The target was the phosphocarrier protein HPr from the PVC group: MVSAKAVVTNSAGIHCRPSAKIVEEARDYPGTITVAHGNEATELGSVLELISLALEQGAEVSITVEGPDEERVCERFRELFETHFDFPDARSVGE

The starting binder was a nanobody, numbered sequentially along its chain: QVQLVESGGGLVQPGRSLRLSCAASGYTRPINYAAWYRQAPGKQRELVASINIFDKIKYADSVKGRFTISRDNGKNTVYLQMNSLKPEDTAVYYCNVNNTDYWGQGTQVTVSS

Here is the predicted structure of the unmutated complex.
Amino acid sequence: MVSAKAVVTNSAGIHCRPSAKIVEEARDYPGTITVAHGNEATELGSVLELISLALEQGAEVSITVEGPDEERVCERFRELFETHFDFPDARSVGE
Amino acid sequence: QVQLVESGGGLVQPGRSLRLSCAASGYTRPINYAAWYRQAPGKQRELVASINIFDKIKYADSVKGRFTISRDNGKNTVYLQMNSLKPEDTAVYYCNVNNTDYWGQGTQVTVSS
Repeated sequence: MVSAKAVVTNSAGIHCRPSAKIVEEARDYPGTITVAHGNEATELGSVLELISLALEQGAEVSITVEGPDEERVCERFRELFETHFDFPDARSVGE
Repeated sequence: QVQLVESGGGLVQPGRSLRLSCAASGYTRPINYAAWYRQAPGKQRELVASINIFDKIKYADSVKGRFTISRDNGKNTVYLQMNSLKPEDTAVYYCNVNNTDYWGQGTQVTVSS
């Protein structure tokens, strides 16, 4: 089990489009990925649950991974939460 | 400074093949996610193909069965094999790695009958 922290950088936060991209990739993982913010946590299995965390720019999240290749997977998802999704050229990924 | 350098484009006749390459100069992290986009004049950039950290691949419907995305972890390079090229594949092709906002100049692909 591995944990890392990420700080959300996307100006509009982790809204519907970023949430869909993150959850889609997480569904391909046979292990467990959990995201926590404050007193709330969710596994990355539901776009709606991730959106409900209301992660705004600057939000600090804790990412916990348990399963195969958990160190590399944890780093990938830390990078995803720090992605600037709303930059002009990031559209359409995950459609 | 991170630079993405796309190469391998050119002018070809319909039905021919091209192989595009993308090198991520100055980017020291592993390529855990890679994608190819294309943009024709006057159109929005569209996803062509992607490969995620778990080696799951997505293709746009218009290229399925004709294009193949791959990566070479040892060379930090991403490829797009484009077979059975059609005039509608004409565009500038861009790569993206790890969903970063780094973009290269792209490589022009022109398929002319």

All structures and binding outcomes here were computed, and none was measured in an experiment.

## Design 1

Applied to the starting nanobody, N52T and K58E in CDR2 were predicted to disfavor binding strongly. N52 had hydrogen-bonded to target D28 and touched E25, while K58 had formed a salt bridge with target E24. The variant could not be placed reliably. A glutamate facing this acidic patch may have been repelled, though the changes were not separated.

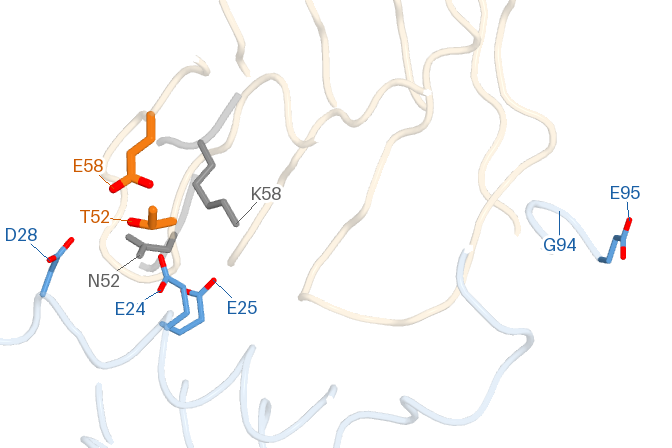
N52T and K58E near target E24, E25 and D28, with old side chains gray, new ones orange and target residues blue. Dashes in these pictures mark polar contacts in a single prediction; the text follows the consensus of the predictions, so the two can differ.

## Design 2

The pair I53M and D101N was classed as affinity-enhancing in the prediction. In CDR2, the longer, flexible methionine kept isoleucine's contacts with target R72 and R76 and added V73. In CDR3, N101 rested against target H84 but lost the aspartate's hydrogen bond to it and its contact with F87. The binder shifted, bringing its N32 against target R76 in place of its Y33. This design became the parent.

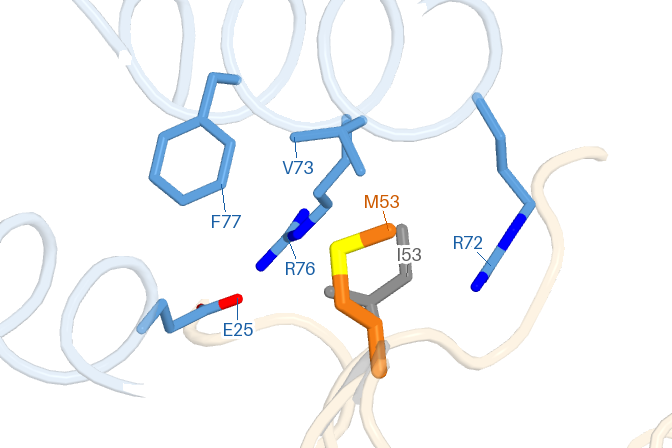
I53M beside target R72, V73 and R76.

## Design 3

For N32H in CDR1, computed binding worsened sharply. The asparagine had lain against target R76, and with histidine no dependable complex emerged. The contacts did not reveal why.

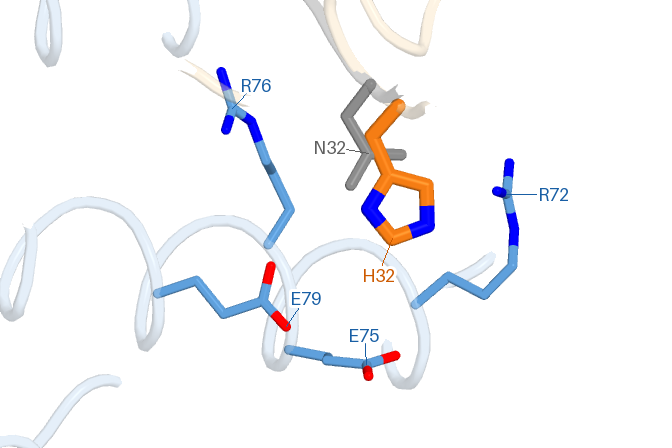
N32H near target R72, E75, R76 and E79.

## Design 4

Together, N32W, Y33F and N99D were predicted to favor complex formation. The broad tryptophan ring extended position 32's reach from target R76 to R72 and E75, and hydrogen-bonded to E79. Position 33 moved from target E25 to K21.

In CDR3, N99 had touched target K21 and hydrogen-bonded to E25. D99 formed salt bridges with K21 and R76 and touched F85, which plausibly outweighed having the like charge of E25 nearby. Framework Y37 also gained contact with target P88. All three changes were carried forward.

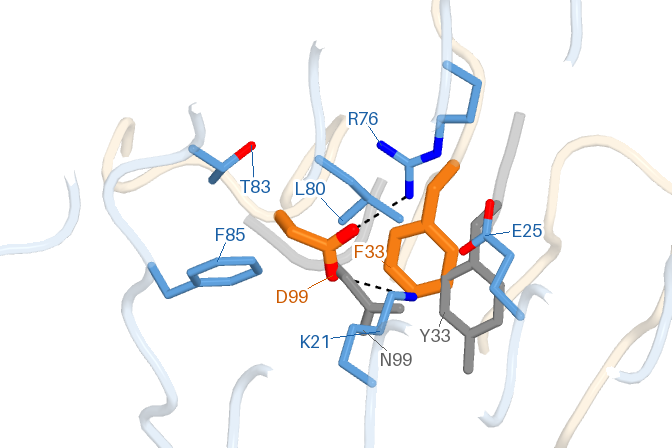
N99D and Y33F near target K21, E25, R76 and F85.

## Design 5

With R29G, F33R and N98G, the binder was expected to hold the target far less avidly. In the parent, R29 of CDR1 had formed salt bridges with target E75 and E79, F33 had met K21, and N98 had only grazed the surface. No credible binding mode was found. Lost charge pairing, an arginine near target K21 and more flexible loops were all possible causes.

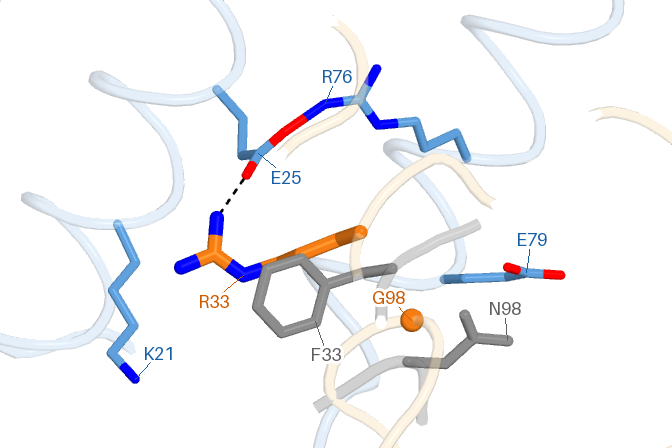
F33R and N98G near target K21, E25, R76 and E79.

## Design 6

Applied to the parent, T28D in CDR1 favored predicted binding. Neither side chain made lasting contact with the target, but binder N101 gained a backbone-to-backbone hydrogen bond with target H84. The benefit seemed indirect, by a route the contacts left unexplained. This design became the parent.

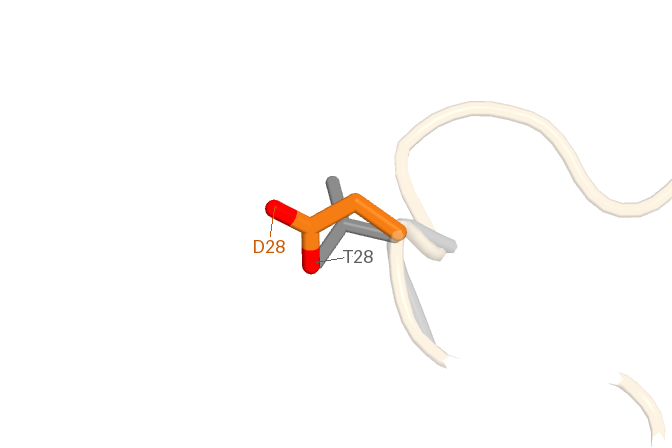
T28D, with no target residue close enough to be drawn.

## Design 7

The reversion D99N was classed as strongly affinity-reducing in the model. Asparagine still touched target F85 and hydrogen-bonded to K21, but the salt bridges with K21 and R76 were gone. Because the two side chains are nearly the same shape, the loss pointed to the negative charge itself.

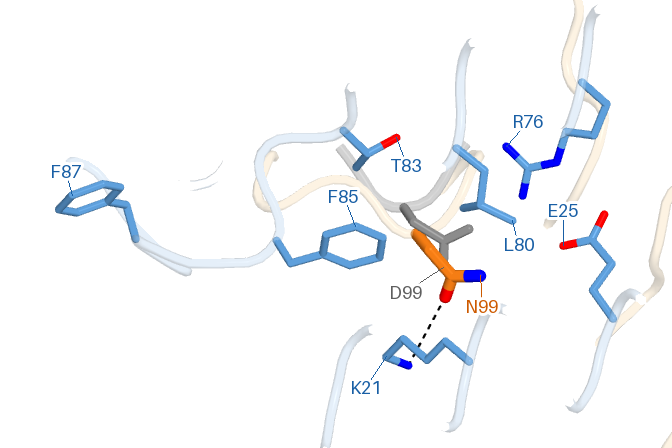
D99N near target K21, R76 and F85.

## Design 8

When R29I, F33V and F54K were combined, computed binding deteriorated greatly. In CDR2, F54 had nestled among target E25, D28, Y29 and V73, a partly nonpolar site that lysine might fill poorly. Isoleucine could not replace R29's salt bridges, and valine offered target K21 less surface. The variant's placement was too uncertain to apportion blame.

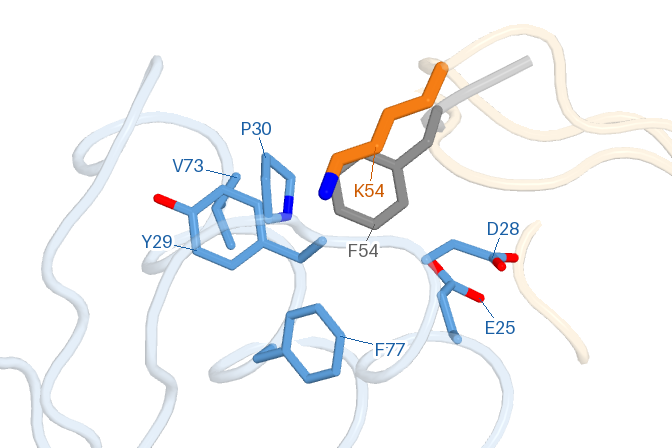
F54K laid onto the parent's pose, near target E25, D28, Y29 and V73.

## Design 9

R29F, F33L and F54Y were predicted to hinder complex formation severely, and no trustworthy arrangement appeared. Tyrosine preserved the ring that had met target Y29 and V73, but the design also gave up R29's charge and F33's ring. The added hydroxyl therefore could not be judged on its own.

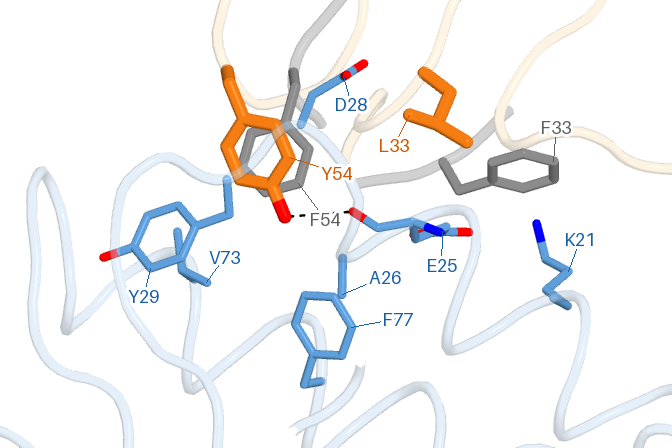
F54Y and F33L near target K21, E25, Y29 and V73.

## Design 10

With N52L and D99V, the binder was expected to bind much less avidly, and its position was unresolved. Both changes made polar contacts nonpolar: leucine could not hydrogen-bond to target D28, nor valine pair with K21 and R76.

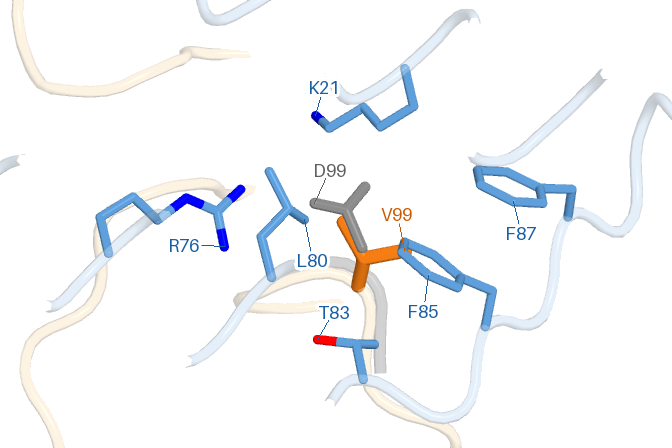
D99V laid onto the parent's pose, near target K21, R76 and F85.

## Design 11

Introduced into the parent, R29Y and F54L heavily disfavored modelled binding. The nanobody sat differently, with its new tyrosine against target T83 and H84 and the salt bridges to E75 and E79 gone. Leucine kept target D28 and Y29 but lost E25 and V73, suggesting that it filled the site less fully than phenylalanine.

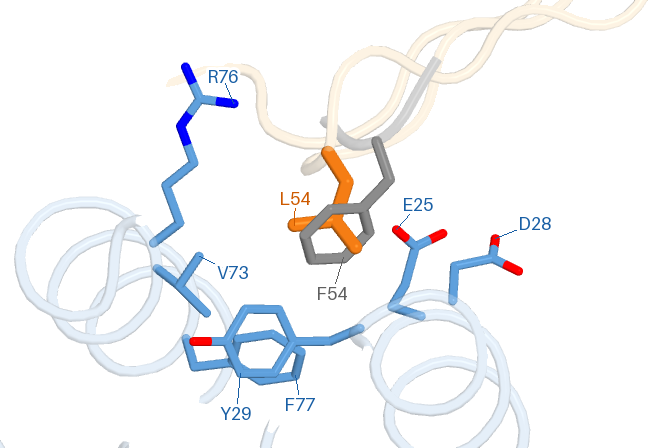
F54L near target E25, D28, Y29 and V73.

## Design 12

The set N52D, D99T and N101S was classed as markedly affinity-reducing by the prediction. It put a negative charge where N52 had met target E25 and D28, removed the one paired with K21 and R76, and shortened the side chain against H84. Any of these could have contributed, as no reliable complex was obtained.

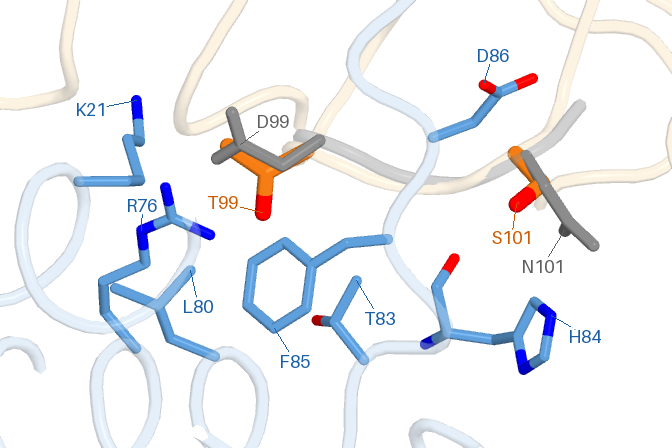
D99T and N101S laid onto the parent's pose, near target K21, R76 and H84.

## Design 13

For R29P, K56T and N98A, computed binding fell steeply, leaving no well-defined placement. Proline removed the charge facing target E75 and E79 and may have distorted CDR1. Threonine replaced a CDR2 lysine that had lain against target D28, while alanine replaced a marginal contact.

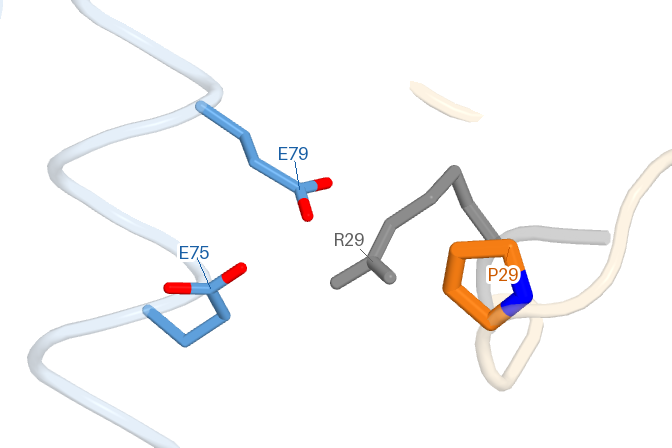
R29P laid onto the parent's pose, near target E75 and E79.

## Design 14

R29K, F54L and N101S were predicted to disfavor complex formation greatly. Lysine kept the salt bridge with target E79 but not E75, and lay near the like charge of R78. Arginine's broader charged group may better span both glutamates. L54 again missed target E25 and V73, and S101 let go of H84. As the binder shifted, its W32 lost the hydrogen bond to target E79 and its D99 left F85.

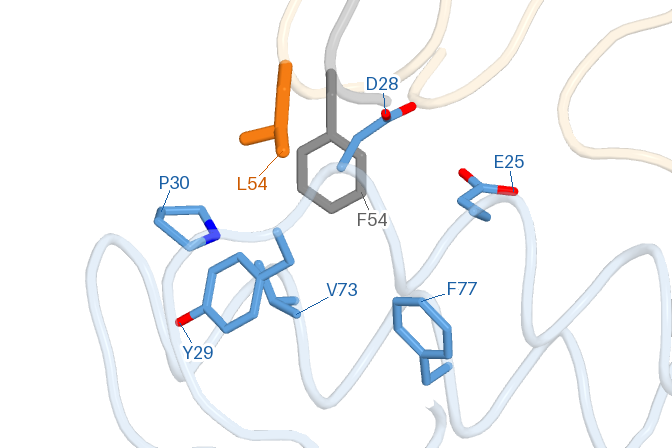
F54L beside target E25, D28, Y29 and V73.

## Design 15

With F33T alone, the binder was expected to bind less avidly. Threonine gained a hydrogen bond to target R76 but gave up the contact with K21. An aromatic face against the lysine was apparently worth more than the new polar bond.

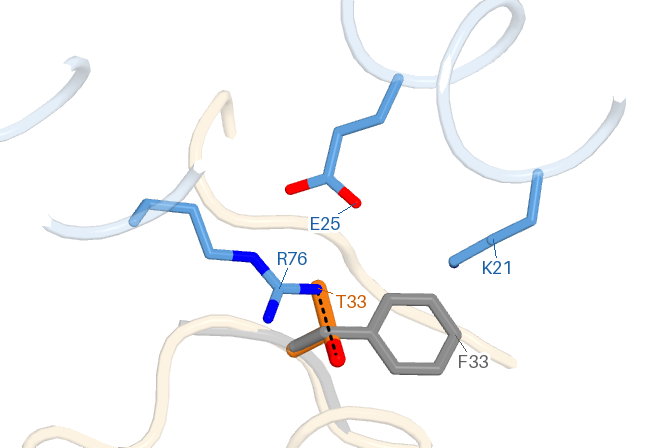
F33T near target K21, E25 and R76.

## Design 16

Applied to the parent, N52S disfavored predicted binding. Asparagine had touched target E25 and hydrogen-bonded to D28, whereas serine only brushed D28. It was probably too short to do the same work.

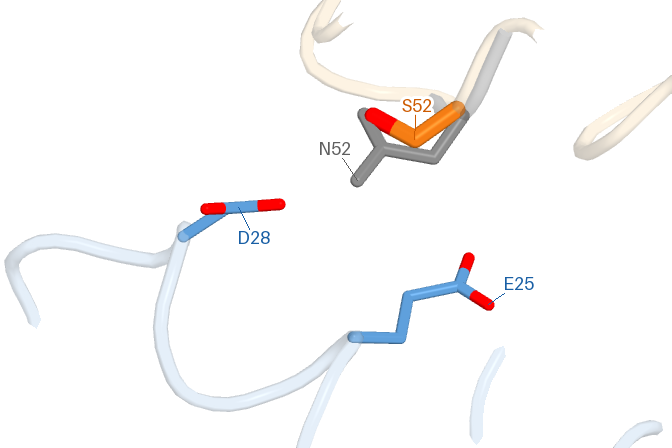
N52S near target E25 and D28.

## Design 17

The combination W32N, F33I and N52H was classed as strongly affinity-reducing in the model. Of tryptophan's target partners, N32 kept only R76. I33 touched target E25 instead of K21, and H52 hydrogen-bonded to E25 instead of D28. The binder shifted, and new contacts from its M53 to target E25 and F77 evidently did not offset the losses. These included R29's salt bridge to target E75 and the framework contacts with P88.

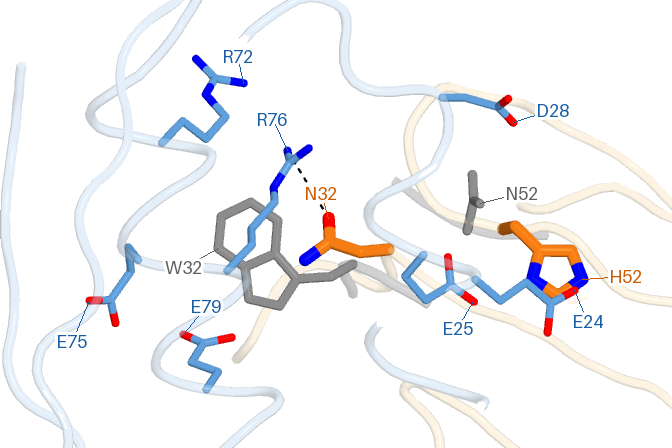
W32N and N52H near target E25, D28, R76 and E79.

## What the predictions favored

The best was design 6, carrying T28D, N32W, Y33F, I53M, N99D and D101N. Its interface was modelled with confidence, and its predicted binding far exceeded that of the start.

Its sequence was: QVQLVESGGGLVQPGRSLRLSCAASGYDRPIWFAAWYRQAPGKQRELVASINMFDKIKYADSVKGRFTISRDNGKNTVYLQMNSLKPEDTAVYYCNVNDTNYWGQGTQVTVSS

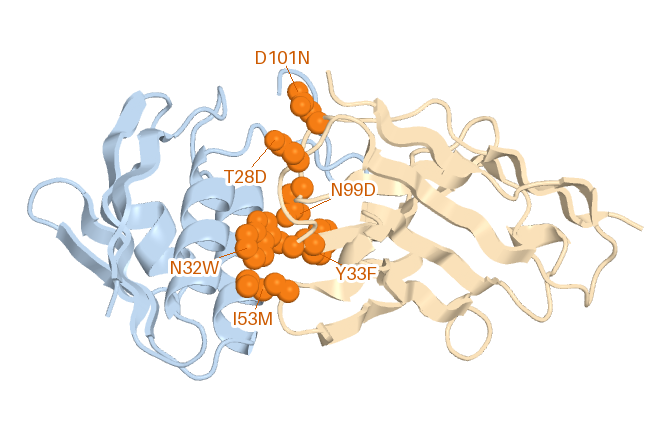
The final complex, with the target pale blue, the binder pale orange and side chains that differ from the start as orange spheres.

The predictions favored matching the charges on the target's helices. Single changes gave the clearest support for three binder positions: an aspartate at 99 for target K21 and R76, a phenylalanine at 33 against K21, and an asparagine at 52 reaching D28. An aspartate at binder position 28 helped without steady contact.

The other preferences were inferred from combined changes. Binder R29 and K58 supplied positive charge to target E75, E79 and E24. Binder W32 and M53 covered the helix bearing target R72 and R76, and F54 lay against Y29 and V73. Along the target's loop, binder N101 held H84, while framework Y37, R45 and W103 met P88, with W103 also hydrogen-bonding to D86.

The predictions argued against neutralizing position 99, histidine at 32, threonine at 33 and serine at 52. Designs that replaced R29 or F54, or put acids opposite target E24, E25 and D28 at positions 52 or 58, also fared poorly, though always alongside other changes.